Client: The target is a uracil-DNA glycosylase-like domain-containing protein from Clostridia: MGETRHIVHPFAPVMDARCTVLILGSVPSVRSVEEGFYYMHPKNRFWPVIGALTGEDYAAMNFAARREALIRRGIGLYDAVYECDIMLSSDSKAKNIVPADIPALIDGTRVQRIFCNGALSYATLVKYHPSLEPMAEKLPSTSPANASYNMPRLIAAWQKICAFIQQD

The starting design is an 85-residue minibinder: MNLSFDEIKELAEDILGEQFENQVKDEEEYERYKKVIKKFRKSEKFYDLVEFIYENPDLDLEEMRELVEEIFEDYEEEMDEEDLN

Predicted complex (target, then binder):
Amino acid sequence: MGETRHIVHPFAPVMDARCTVLILGSVPSVRSVEEGFYYMHPKNRFWPVIGALTGEDYAAMNFAARREALIRRGIGLYDAVYECDIMLSSDSKAKNIVPADIPALIDGTRVQRIFCNGALSYATLVKYHPSLEPMAEKLPSTSPANASYNMPRLIAAWQKICAFIQQD
Amino acid sequence: MNLSFDEIKELAEDILGEQFENQVKDEEEYERYKKVIKKFRKSEKFYDLVEFIYENPDLDLEEMRELVEEIFEDYEEEMDEEDLN
């Protein structure tokens, strides 16, 4: 029997009524759980990409400042999975996904589009909240494992969020 | 799930990326995993995995995740350091 890893999303969404987009991941990395904020793995390209699109220097900001800077632009953040276990078994595969309540998160906001950071985020959202599919759009993952996209291509693909966010 | 071959490839790659971010703890291990994933994506095992998922549309997302992770672990265990150079 392999070791079970239990993951519970440990920090609040970046969201309030001003948000016009939601950027949705799948499950926070171990590094993000440890540090208490989104996309904290040092090789993940999310912050450089969003920084290039908005002109903000997020690396110079503490987490509270990052939350406010994102929300000021109308950018919400969360993940599609609230809670899960990963278990290995020869004859049984237990599935303990507790999806995040994305409909409740965006209710009463100005969110017009959910941009899924990667195919896994998109598949998870549509599986558990199929009514949200018309407003969901898949973007290439900012994960360093996505070797198909270098930084310029990734920025170019993510440019489409700019139609929905606030500029200074 | 009725996914195209390309959709299955993208999904499998993202599953591995998530596993990678959760398991890697230092720069040397990061570079090793990056090389292993790159080779896996071009391997016969990966193409066989994608084809199996395509032919079995009643697999759900959790089943796909477990299968991708198991096949990658098998692939990784079969590799040696020479294959990574």

Where do they meet?

Consultant: The binder's first helix runs past target Ala119, Leu120 and Val27. Its second helix lies near target Lys43 and Pro144, and its fourth faces target Lys95, Ile97 and Lys127. All structures and binding effects here are predictions from computer models, not measurements.

Client: Binder Glu21 touches target His41 and Pro144 and hydrogen-bonds to Asn44 and Ser143. How does predicted binding shift with E21Q, if at all?

Consultant: It shifts downward, and the variant has no reliable pose. Glutamine keeps the shape but loses the charge, so those polar partners may prefer a carboxylate.

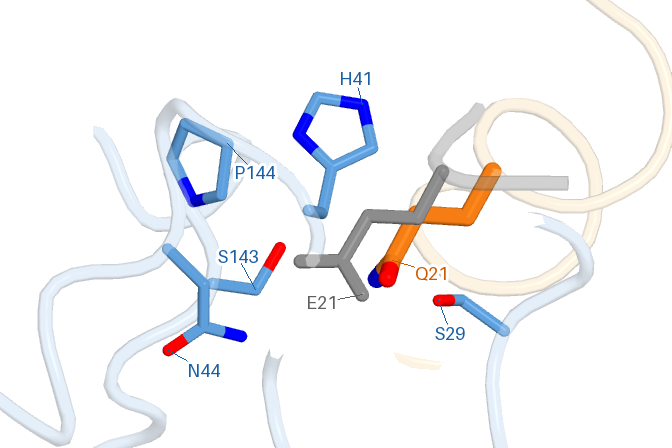
E21Q near target His41, Asn44, Ser143 and Pro144, with the old side chain gray, the new one orange and target residues blue. Throughout, dashed lines are the polar contacts of just the one model drawn; the description keeps to bonds found in a majority of the models.

Client: Binder Val24, in a loop, only grazes target His41. Does V24A leave affinity intact?

Consultant: Yes, predicted affinity is about the same, though the pose is uncertain. Valine probably contributes little here, and it stays.

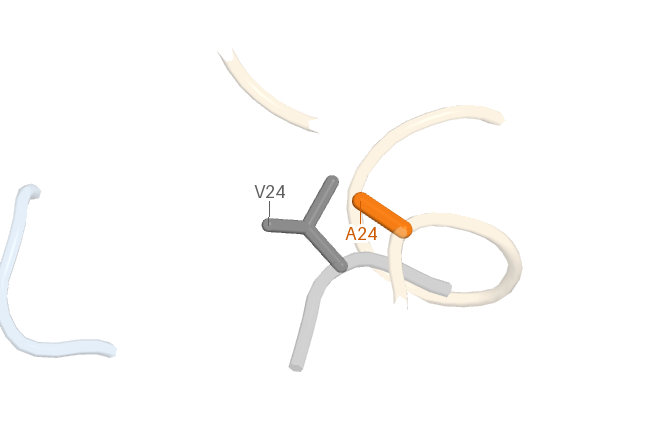
V24A, with no target residue close enough to be drawn.

Client: E21H+E66I replaces that same Glu21, plus binder Glu66, which rests against target Lys93. Does it bind more tightly than the current lead?

Consultant: No, less tightly by prediction, with no dependable pose. Losing the carboxylate at 21 again is a plausible cause, but either substitution could be responsible.

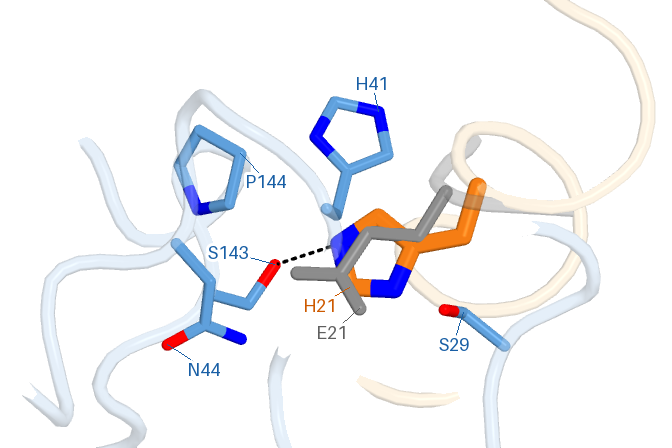
E21H near target His41, Asn44, Ser143 and Pro144.

Client: Lys34, on binder helix 2, has no steady target contact. Which way does K34M move binding?

Consultant: Upward in the model, making this the current lead. Met34 packs against target Pro144 and Ala145, small nonpolar residues that likely suit a thioether better than a charged amine. Binder Leu11 also gains contact with target Ala119, and binder Phe20 with target His41.

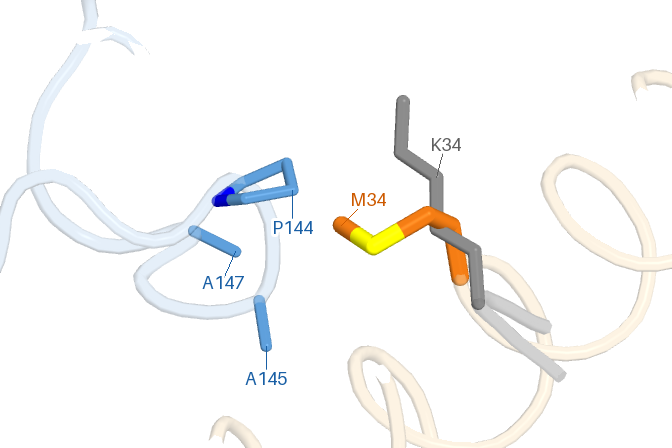
K34M beside target Pro144, Ala145 and Ala147.

Client: Binder Glu18, on helix 1, lies against target Leu120. Is affinity preserved with E18S?

Consultant: Yes, it is predicted to be roughly unchanged, so Glu18 stays. Serine only brushes target Ser26 and Leu120. Binder Phe20 loses its packing while binder Lys25 gains a salt bridge to target Glu34, so losses and gains may cancel.

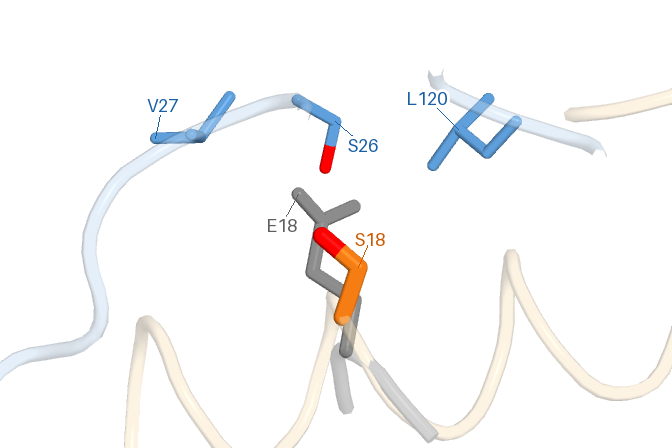
E18S near target Ser26, Val27 and Leu120.

Client: Binder Tyr30, on helix 2, leans on target Lys43 and Pro144. Does Y30R bind more tightly than the current lead?

Consultant: No, it is expected to bind less tightly, and its placement is uncertain. Arginine removes a ring suited to proline packing and puts positive charge near a lysine; either could hurt.

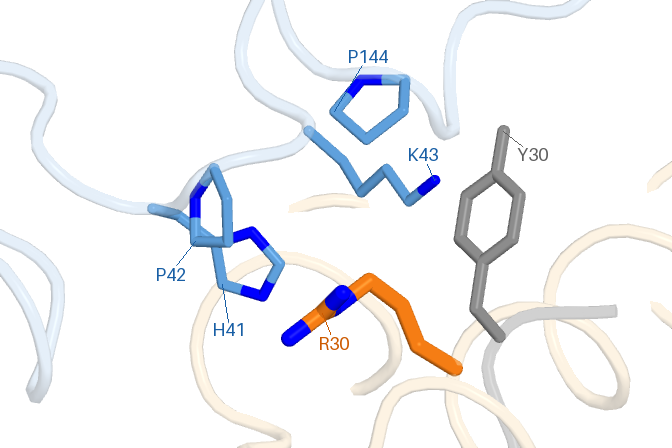
Y30R laid onto the earlier design's pose, near target His41, Pro42, Lys43 and Pro144.

Client: Binder Asp14 touches target Gly118 and Ala119 and hydrogen-bonds to the backbone of Ala119 and Leu120. Binder Met34 covers target Pro144 and Ala145. How does binding shift with D14M+M34L?

Consultant: Sharply downward in the prediction, with no trustworthy pose. Aspartate can accept hydrogen bonds from backbone amides at the start of a helix, a job methionine does poorly. That seems the likelier cause, though this step cannot clear Leu34.

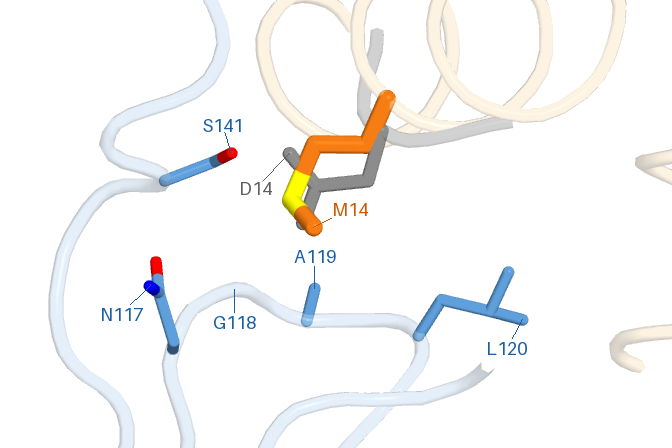
D14M near target Asn117, Gly118, Ala119, Leu120 and Ser141.

Client: Leu3, in the binder's opening loop, makes no consistent target contact. Does L3Y leave affinity intact?

Consultant: Predicted affinity actually increases, and this becomes the current lead. Tyr3 just grazes target Ala123, while binder Leu61 loses contact with target Leu120. These contacts don't explain the gain.

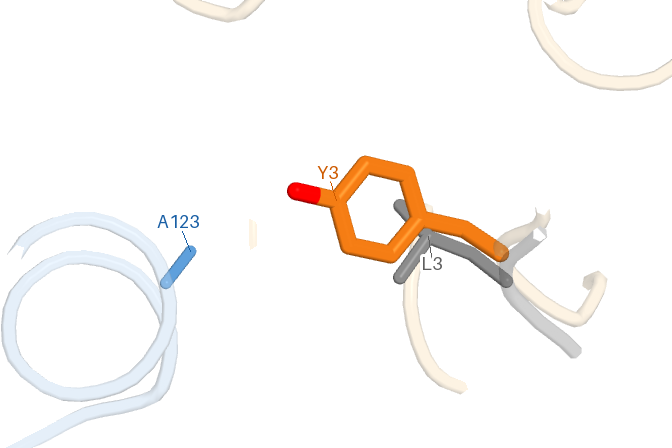
L3Y near target Ala123.

Client: Phe20, on binder helix 1, sits against target His41, Lys43 and Pro144. Is F20H a tighter binder than the current lead?

Consultant: No, a weaker one by prediction, without a reliable pose. Histidine's smaller, more polar ring probably covers that surface less well.

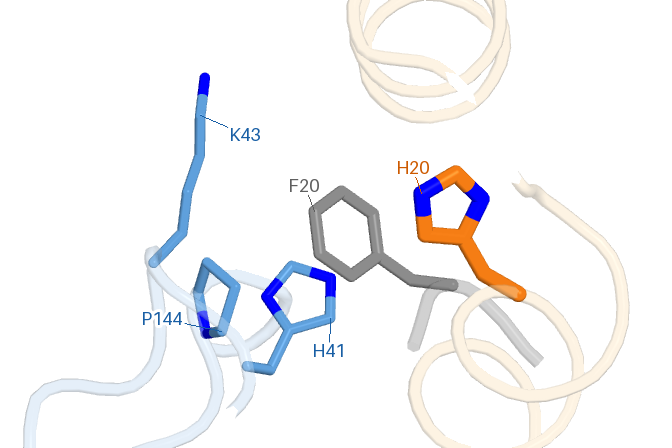
F20H beside target His41, Lys43 and Pro144.

Client: Arg65, on binder helix 4, touches target Ala94. How does binding respond to R65M?

Consultant: Computed binding shifts upward, so the current lead takes Met65. It packs on target Lys95 and Ile97, plausibly offering a nonpolar partner without repelling the lysine. The pose also moves: binder Glu10 gains packing on target Ala119 and Lys138, and binder Asp14 loses its hydrogen bond to target Leu120.

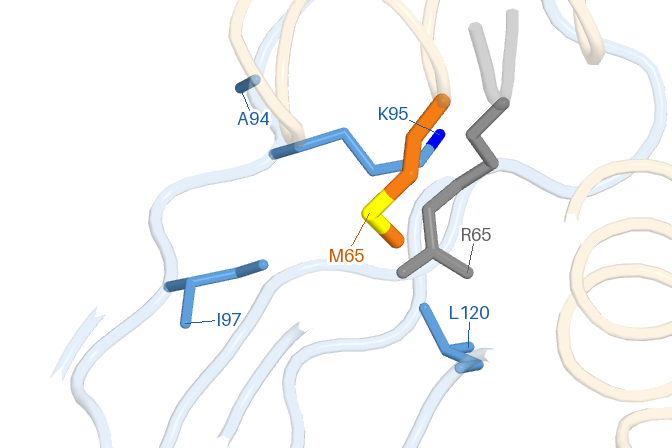
R65M near target Ala94, Lys95, Ile97 and Leu120.

Client: Binder Asp14 still hydrogen-bonds to the backbone of target Ala119. Does affinity hold with D14H?

Consultant: No, predicted affinity drops steeply, and no credible pose emerges. This substitution comes alone, so it shows that position 14 matters. A bulky, largely neutral ring presumably cannot meet the backbone as a short carboxylate does.

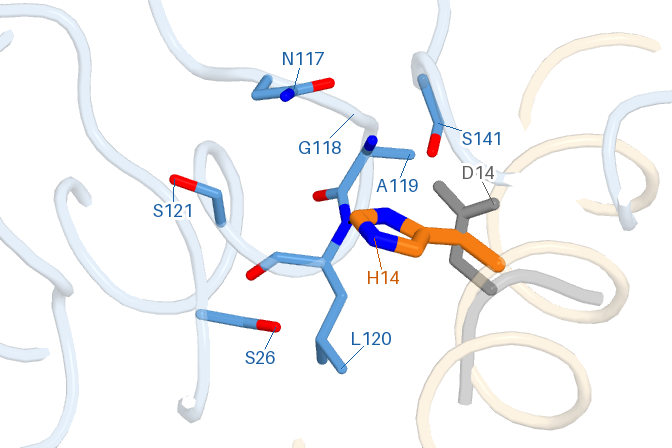
D14H near target Ser26, Gly118, Ala119, Leu120 and Ser121.

Client: Binder Glu62 packs on target Ile97 and hydrogen-bonds to its backbone, while binder Met65 touches target Lys95 and Ile97. Does E62D+M65R bind more tightly than the current lead?

Consultant: No, less tightly in the model. Asp62 trades Ile97 for a salt bridge with target Lys127, Arg65 returns to target Ala94, and binder Glu69 loses its salt bridge with target Lys95. Undoing R65M probably contributes; the effect of Asp62 alone is unknown.

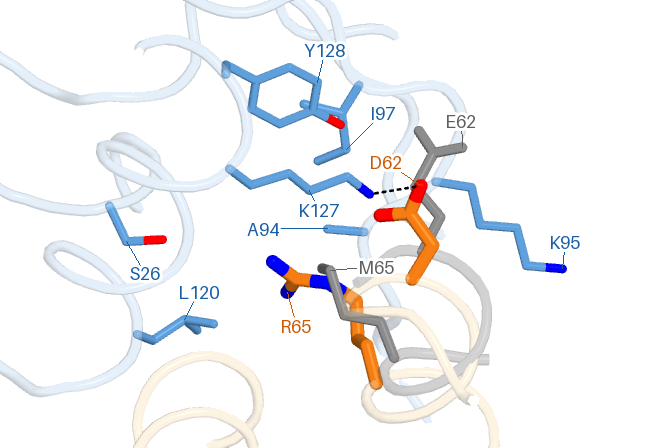
E62D+M65R near target Ala94, Lys95, Ile97, Lys127 and Tyr128.

Client: Leu11, on binder helix 1, contacts target Ala119, Leu120 and Ala123. What shift does L11I bring?

Consultant: An upward one in predicted binding, and it joins the current lead. Ile11 keeps only the alanines, but binder Asp14 regains its hydrogen bond to target Leu120. Binder Met1 and Tyr3 settle on target Lys127 and Ala123, respectively, while binder Glu10 loses packing. The different branching may seat the helix better.

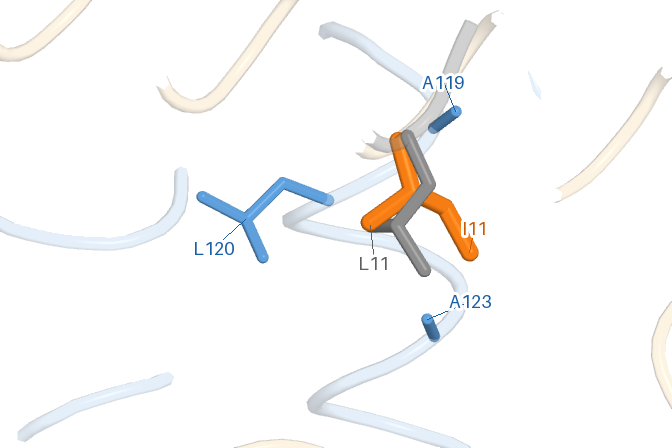
L11I against target Ala119, Leu120 and Ala123.

Client: Binder Glu18 now hydrogen-bonds to target Ser26 and touches Leu120. Binder Glu73, on helix 4, touches target Ser90. Does E18Q+E73L leave affinity intact?

Consultant: Predicted affinity in fact rises, and both substitutions enter the current lead. Gln18 packs on target Val27 and Ile86, and Leu73 lies along the target loop from Met87 to Ser90. Binder Gln19 also gains a hydrogen bond to the backbone of target Met87. Uncharged side chains may suit this partly nonpolar surface, but neither can be credited separately.

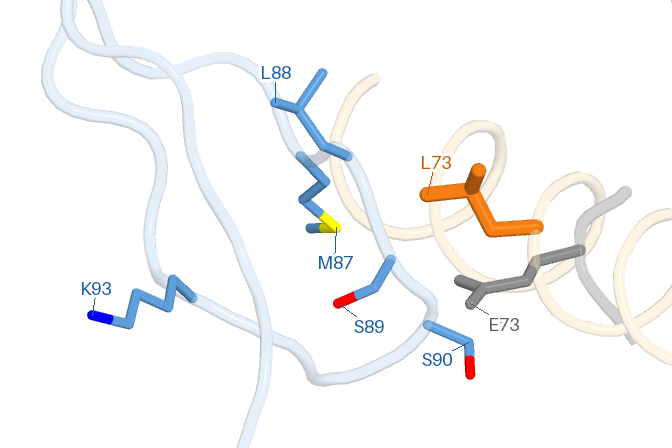
E73L beside target Met87, Leu88, Ser89, Ser90 and Lys93.

Client: Glu70, on binder helix 4, hydrogen-bonds to target Ser92. Does E70K bind more tightly than the current lead?

Consultant: No, about as tightly by prediction, so Glu70 stays. Lysine bonds to the backbone of target Ser90 instead, suggesting that this loop accommodates either charge.

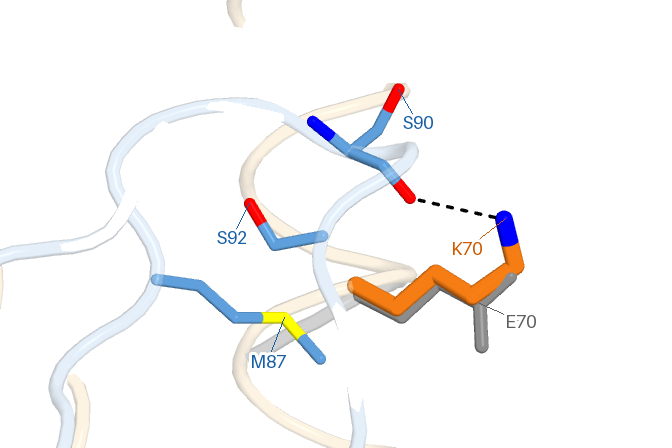
E70K near target Met87, Ser90 and Ser92.

Client: Binder Asp14 packs on target Gly118 through Leu120, with both backbone hydrogen bonds. Binder Leu61, on helix 4, contacts target Ala123, Thr124 and Lys127. How does binding shift with D14G+L61Q?

Consultant: Far downward in the prediction, leaving no dependable pose. Glycine removes the carboxylate, and glutamine makes a nonpolar contact polar. Given D14H, losing Asp14 could be enough, so the cost of Gln61 is unresolved.

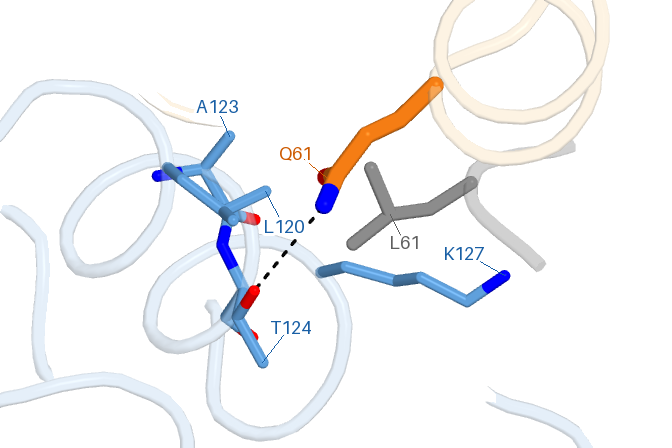
L61Q near target Leu120, Ala123, Thr124 and Lys127.

Client: Which design comes out best overall?

Consultant: The one carrying L3Y+L11I+E18Q+K34M+R65M+E73L. It is predicted to bind far better than the start, with a confidently modelled interface.

Its sequence is: MNYSFDEIKEIAEDILGQQFENQVKDEEEYERYMKVIKKFRKSEKFYDLVEFIYENPDLDLEEMMELVEEIFLDYEEEMDEEDLN

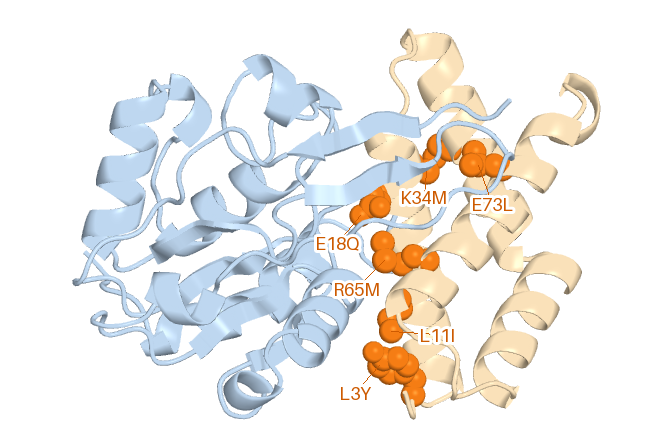
The whole final complex, with the target pale blue, the binder pale orange and side chains that differ from the start as orange spheres.

Client: What does this target want from a binder?

Consultant: The predictions favor carboxylates at two binder positions: Asp14 against the backbone of target Ala119 and Leu120, and Glu21 near target His41 and Asn44. Every variant replacing either is predicted to bind worse, far worse for Asp14.

Around them, they favor nonpolar packing: binder Phe20 and Met34 on target Pro144, Ile11 on target Ala119 and Ala123, and Met65 on target Lys95 and Ile97. Binder Gln18 and Leu73 are supported only as a pair, and Tyr3 helps for unclear reasons. Binder positions 18 and 70 look tolerant, as does 24, less certainly.

They argue against histidine at binder position 20, and against positive charge at 30, 34 and 65, where the target offers nonpolar surface, often beside a lysine of its own.